# A minibinder against a tRNA methyltransferase

A lysine projects from a helix of the target, close to an aspartate of opposite charge, with a partly hydrophobic helical surface on one side and a lysine-bearing loop on the other. This site belongs to a gammaproteobacterial tRNA (guanine-N(7)-)-methyltransferase, and the binder is a helical protein of 65 residues. All structures and outcomes here come from a model and are plausible but untested predictions.

Target sequence: MLKREVKSFIHARSRTAKKDSETFKEFENKLFFSLKEIKNFDHLFSLNKTNILEIGFGDGKNILHQAINNPEKNFYGLEVYQNGIASTLRQIKLHNLNNIFLIYGDARDFLNKLKKPILDYIFILFPDPWPKKKHWKRRLINKDFLFQAKNSLKNKGQIIIRTDWEDYDKDLAKAFKTYEVTQNYNLLGSLKPLKTKYENKAAQEGRELFTYISDLEN

Starting binder: MTPDEERTLWATRYALFLASVALEDDSYDPDNIIELLRETGRKNGPEVARLTRALTRRVRRKAAQ

Structure prediction before any mutation:
């Protein structure tokens, strides 16, 4: 799948699509990886560093902020939005970063392949809520997902999830039922994500932002 | 390059990145960006402090529009 999509970008005629394809080629197997083509996960991670994963990093502004602000830590971004990956890689090049690694692939497949307690933090910020009930099975986060995430976390490693979608929060509450949860974002220090206008706008409109921070222990 | 020069270069690049986020993307809280700019300026010497003050003024002007 990724090889076919990379091939499509190579043959694209628009300047934007050609630029994205060239960016992917420049960083392939250096700071950009296709999940289906990763042969050895051990080369991706350092046991002696803080390893941070963001699932669904979008256009990369948060993972870039975190990586630039924390040059001694390693950041891994997982995404299927190819334009966002390409845009983020161009910023990685602009800032000459070497502590941020972008992976094209499905999140469940990634956690299944990883199967090592190597991550200190997992961030999932405003995941797609799939608002129609017929699509709720597409939602990333459920009990099975949290079990897979726990297997990837170091001792005392944490998952951080935020959503503004009330119906999704009800599913999250069920999935987190057996785990201890906090909402204290300030404990993240220099890893505190960029604050969005959603936080201010939601408060002004009387809507809640739902936060789950947990090491997935009982 | 000396460690101090490397830190100044890094801090300059970070400050410019923060400003670009606030100036080019309405999804992010400008007061949060300003707080990060000020902290970066405080920690990284007078050249960076001058830059982050200028960038803070520009972020504030855009936010007031």
């Amino acid at each position: 799948m990724l090889k076919r999509e990379v091939k499509s970008f190579i043959h694209a005629r628009s300047r934007t699509a050609k630029k994205d394809s060239e960016t992917f080629k420049e960083f392939e197997n250096k700071l950009f990886f296709s999940l289906k083509e990763i042969k050895n996960f051990d080369h991706l991670f350092s046991l002696n560093k803080t390893n941070i994963l963001e699932i669904g990093f979008g256009d990369g502004k948060n993972i870039l902020h975190q990586a630039i602000n924390n040059p001694e830590k390693n950041f891994y971004g997982l995404e299927v939005y190819q334009n966002g990956i390409a845009s983020t890689l161009r910023q990685i090049k602009l800032h000459n970063l070497n502590n941020i690694f972008l992976i094209y692939g499905d999140a469940r497949d990634f956690l299944n392949k990883l199967k090592k307690p190597i991550l200190d933090y997992i961030f999932i910020l405003f995941p797609d809520p799939w608002p129609k009930k017929k699509h709720w099975k597409r939602r990333l986060i459920n009990k099975d997902f949290l079990f897979q995430a726990k297997n990837s976390l170091k001792n005392k490693g944490q998952i951080i999830i935020r959503t503004d979608w009330e119906d999704y929060d009800k599913d999250l509450a069920k999935a987190f039922k057996t785990y201890e949860v906090t909402q204290n974002y300030n404990l993240l220090g220099s890893l505190k994500p960029l604050k969005t206008k959603y936080e201010n706008k939601a408060a002004q409109e009387g809507r809640e932002l739902f936060t789950y921070i947990s090491d997935l222990e009982n | 390059m000396t460690p101090d020069e490397e830190r100044t270069l890094w801090a300059t690049r970070y400050a410019l990145f923060l400003a670009s986020v606030a100036l080019e993307d309405d999804s992010y809280d400008p007061d949060n960006i300003i707080e990060l700019l000020r902290e970066t300026g405080r920690k990284n010497g007078p050249e960076v402090a001058r830059l982050t003050r200028a960038l803070t003024r520009r972020v504030r002007r855009k936010a007031a529009q």

The binder's first helix lays W10, Y14, F17 and V21 along the target helix carrying K61, H65 and I68. The binder loop that follows, D25 to D29, reaches target K61 and the target loop from L194 to K197. From the second binder helix, N32 and L36 touch target K195 and H65, respectively. Each candidate is compared with the incumbent, the best design so far.

## 1. N32->R

N32->R is predicted to bind worse. In the incumbent, the asparagine packs against target K195 and hydrogen-bonds to its backbone. With arginine, the model finds no reliable placement for the binder. A long cationic side chain may be ill suited both to that short-range bond and to a lysine neighbor.

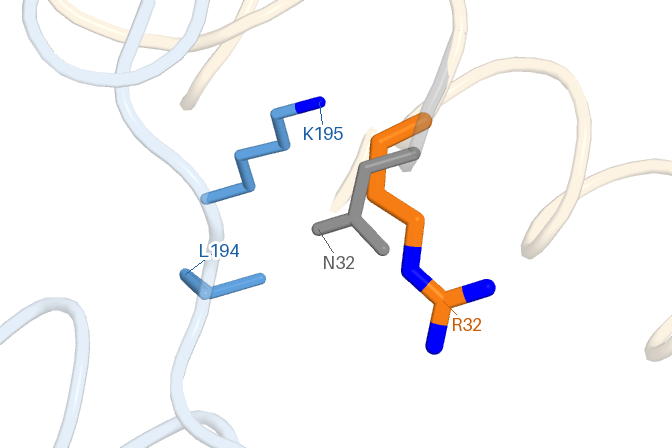
N32->R near target L194 and K195, with the old side chain gray, the new one orange and the target's residues blue. The close-ups each come from a single predicted structure, whose polar contacts are dashed; the text counts only contacts that most of the models share.

## 2. Y14->W + F17->L

Y14->W + F17->L comes out far behind in the prediction. Binder Y14 hydrogen-bonds to target H65 and rests on I68 and N69, while binder F17 spans target K61, L64, H65, I68 and H95. The candidate enlarges one ring and removes the other, and its position on the target becomes uncertain. Either change could be responsible.

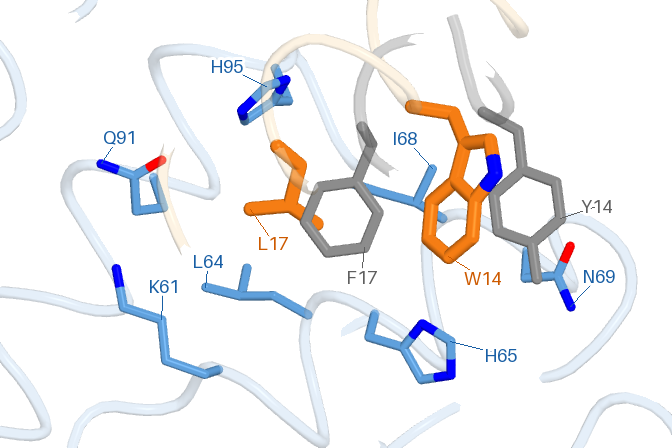
Y14->W + F17->L beside target K61, L64, H65, I68, N69 and H95.

## 3. D26->H

With D26->H, predicted binding is about unchanged, and the incumbent stays. Both residues make a backbone hydrogen bond to target K197, which suggests that the negative charge is dispensable here. Elsewhere, binder Y28 gains a hydrogen bond to target D59, and binder W10 loses touch with target I68.

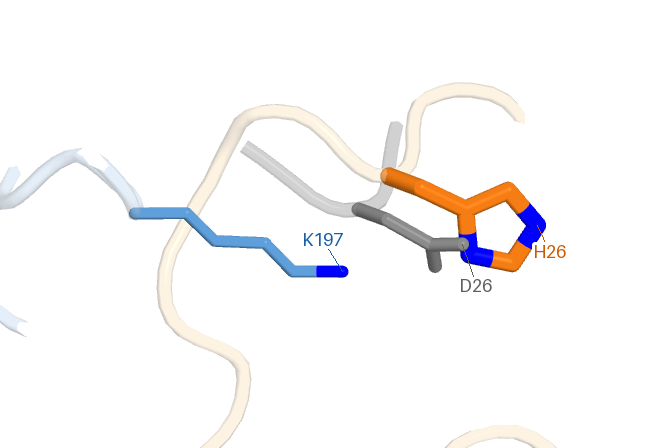
D26->H next to target K197.

## 4. R13->Y + F17->V

The pair R13->Y + F17->V is predicted to bind much worse. Binder R13 only grazes target H95 and N96, whereas F17 sits in the middle of the helical contact. No dependable complex emerges. Valine probably cannot cover the surface that the ring does, though the tyrosine may share the blame.

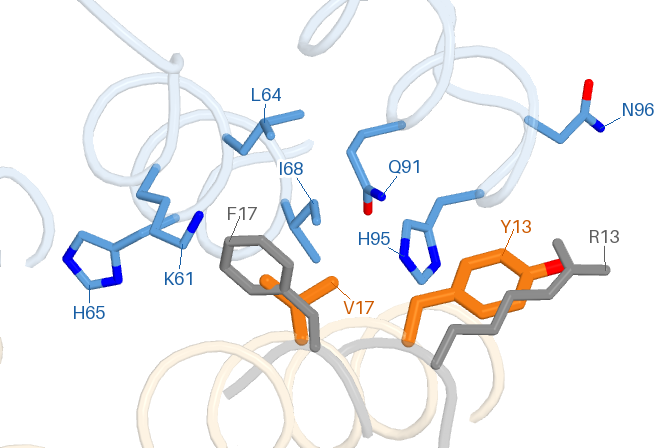
R13->Y + F17->V facing target K61, L64, H65, I68, H95 and N96.

## 5. F17->M + D25->Q

In the prediction, F17->M + D25->Q falls behind. Methionine replaces a rigid ring with a flexible chain. Glutamine removes the charge with which binder D25 forms a salt bridge to target K61, although it also removes a like-charge approach to target D59. The model cannot place this candidate with confidence, and the two effects cannot be separated.

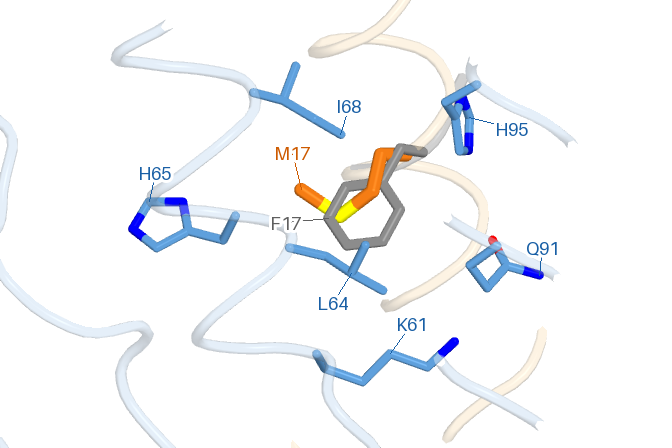
F17->M near target K61, L64, H65, I68 and H95.

## 6. V21->W + L36->Y

Binding is predicted to be far worse with V21->W + L36->Y. In the incumbent's helices, V21 lies against target K61 and L36 against target H65. With two large aromatics in their place, no trustworthy binding arrangement is found. Crowding at one or both positions is a reasonable guess.

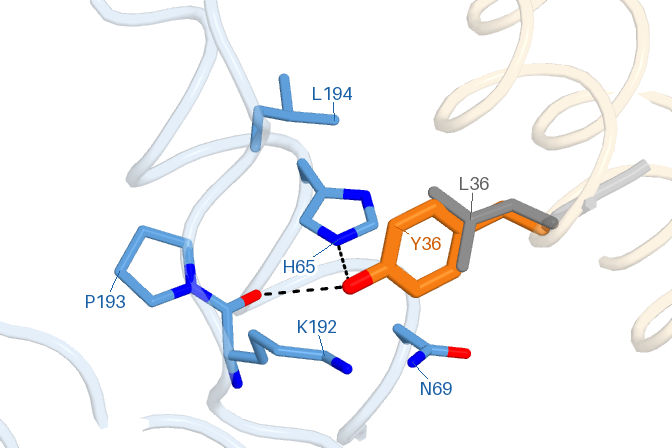
L36->Y near target H65, N69 and L194.

## 7. F17->I

On its own, F17->I is predicted to bind worse. Isoleucine still reaches target I68 and H95 but gives up K61, L64 and H65, and the salt bridge from binder D25 to target K61 disappears as well. Hydrophobicity alone seems insufficient. A need for the ring's breadth would also fit the candidates carrying leucine, valine or methionine here.

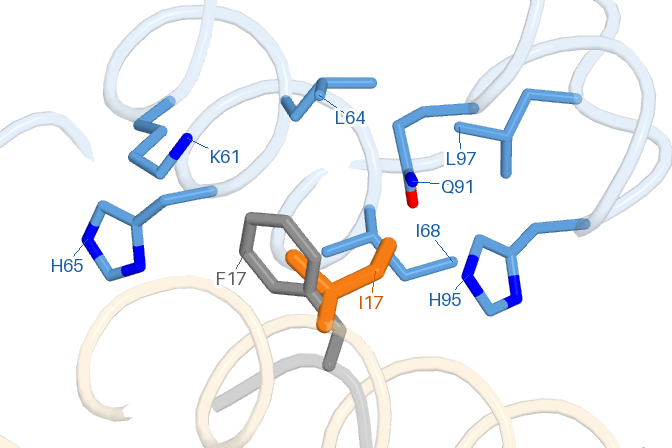
F17->I among target K61, L64, H65, I68 and H95.

## 8. T56->I

T56->I comes out ahead in the prediction and becomes the incumbent. The position lies in the binder's third helix, and neither residue makes lasting contact with the target. Binder Y28 gains a hydrogen bond to target D59 while binder W10 leaves target I68, but the same exchange brought no gain in candidate 3. Isoleucine may steady the binder's fold; the contacts do not explain the result.

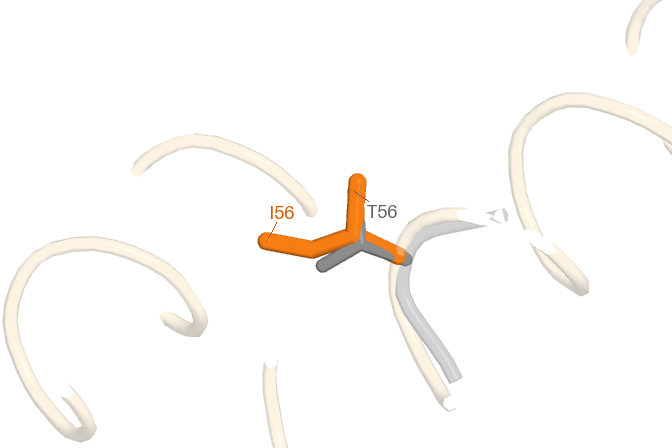
T56->I, with no target residue near enough to be drawn.

## 9. R13->Y

R13->Y, now tested singly, trails the incumbent in the prediction. Arginine brushes target I68, H95 and N96, and tyrosine brushes only H95. Binder L36 picks up contact with target H65, but binder Y28 loses its bond to target D59. A flexible, polar side chain may suit this edge better, though such light contacts are weak evidence.

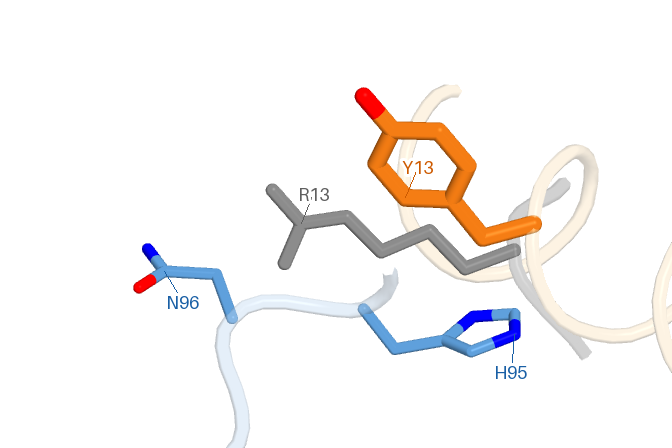
R13->Y beside target H95 and N96.

## 10. L18->P

L18->P is predicted to bind far worse. The leucine makes only glancing contact with target H65 and L194, yet the proline variant has no reliable docked position. Proline lacks the backbone NH that a helix needs, so it probably distorts the first helix directly beside binder F17.

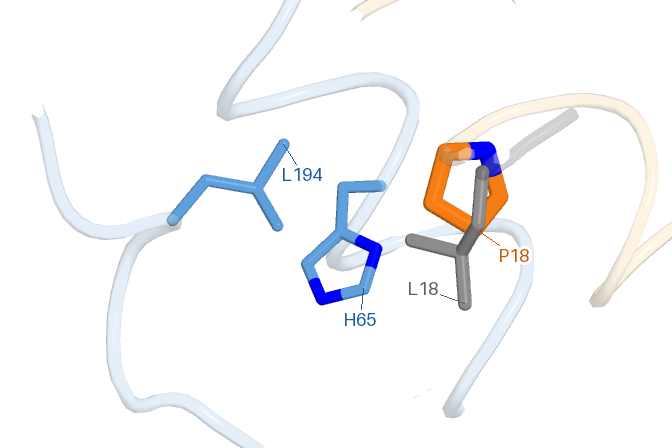
L18->P near target H65 and L194.

## 11. D4->E + Y14->H

D4->E + Y14->H is predicted to bind better, and both mutations are carried forward. Binder position 4 has no persistent target contact with either residue. At position 14, the smaller histidine keeps the hydrogen bond to target H65 and the packing on I68 and N69, but no longer packs on H65.

Binder W10 and L36 regain target I68 and H65, respectively, while binder D29 loses a salt bridge to target K195. A compact polar ring may let the helices settle more closely, but neither mutation is tested alone.

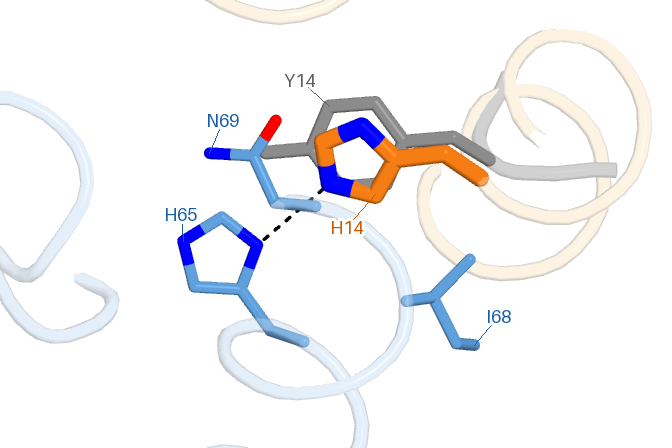
Y14->H against target H65, I68 and N69.

## 12. D25->E + N32->I

The prediction puts D25->E + N32->I far behind. Glutamate keeps the charge that pairs with target K61 but extends it in a spot already close to target D59. Isoleucine has no side-chain group to replace the asparagine's hydrogen bond to the backbone of target K195. The model settles on no convincing complex, and either mutation might account for that.

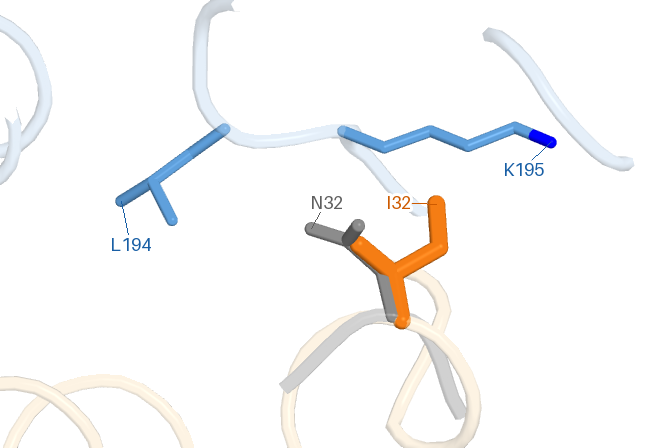
N32->I near target L194 and K195, with the variant laid onto the incumbent's pose.

## 13. S27->G

With S27->G, the binder is predicted to bind better, making this candidate the incumbent. The loop residue keeps its backbone-to-backbone hydrogen bond with target K197, so the contacts offer no explanation. Glycine's conformational freedom may let the loop hold that bond with less strain.

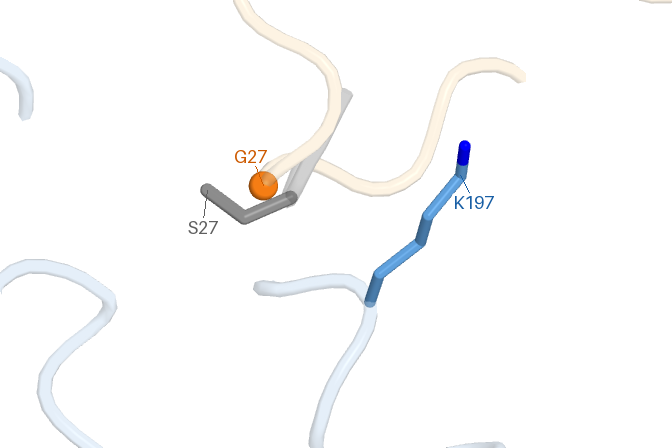
S27->G beside target K197.

## 14. Y28->E + L36->F

Y28->E + L36->F comes out well behind in the prediction, by a large margin. Binder Y28 hydrogen-bonds to target D59 and packs against K61, P129, L194 and T196. Glutamate retains K61 and T196 and adds a salt bridge to K61, but loses the rest. Phenylalanine at binder position 36 keeps target H65 and adds L194.

The binder shifts, losing the bond from G27 to target K197. Binder D25 moves away from target D59 but also loses its salt bridge to target K61. The new contacts apparently cannot make up for the disturbed loop, whichever mutation drives the movement.

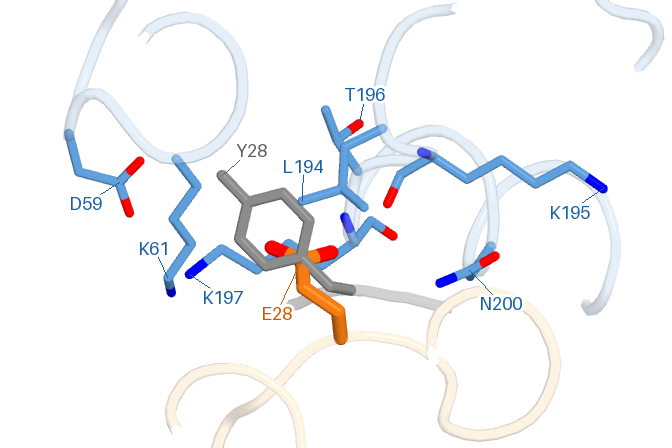
Y28->E among target D59, K61, L194, T196 and K197.

## 15. D26->S

D26->S is predicted to bind much worse, and the model cannot dock it reliably. The aspartate's contact with target K197 runs through the backbone, which serine could also supply, and histidine was tolerated in candidate 3. The contacts leave this unexplained. Perhaps the loop, now containing G27, holds its shape poorly with serine.

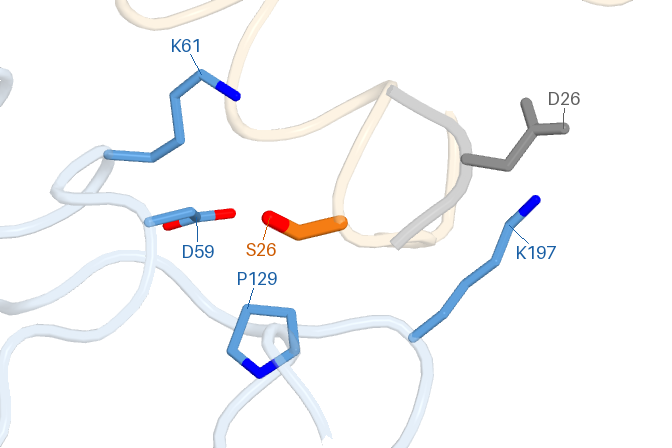
D26->S near target D59, K61, P129 and K197, with the variant laid onto the incumbent's pose.

## The resulting design

The best design overall is candidate 13, carrying D4->E + Y14->H + S27->G + T56->I. It is predicted to bind far better than the starting binder, with a confidently modelled interface.

Final binder: MTPEEERTLWATRHALFLASVALEDDGYDPDNIIELLRETGRKNGPEVARLTRALIRRVRRKAAQ

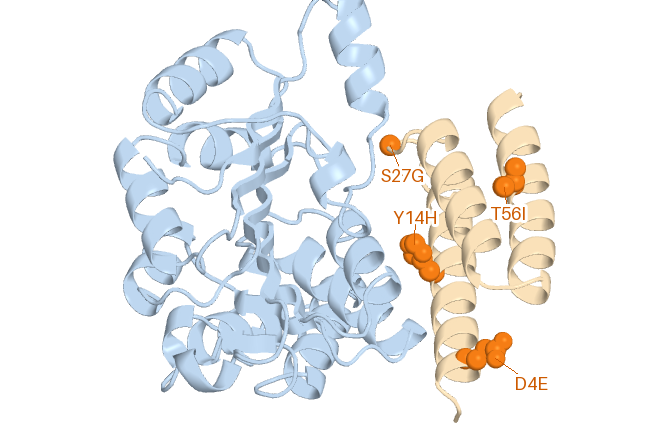
The whole final complex, with the target pale blue, the binder pale orange and the side chains that differ from the start as orange spheres.

## What the target wants

Along the target helix, the predictions favor a broad aromatic ring at binder position 17, covering target K61, L64, H65 and I68 and reaching H95. Position 14 suits a hydrogen-bonding ring; in the final design, histidine bonds to target H65 and N69. Binder W10 covers target I68, P71 and L97, while the aliphatic binder residues L18, V21 and L36 pack around target K61 and H65.

In the binder loop, the favored design keeps D25 paired with target K61, and Y28 bonded to target D59 and packed against P129, L194 and T196. Backbone bonds from binder positions 26, 27 and 29 hold target K197 and K195, helped by the short amide of binder N32. Glycine is preferred to serine at position 27, and isoleucine to threonine at the distant position 56.

The predictions argue against non-aromatic residues at binder position 17, proline within the first helix, tyrosine at 13, serine at 26 and arginine at 32. On the weaker evidence of paired mutations, they also discourage added bulk at 14, 21 and 36 and replacement of D25 or Y28.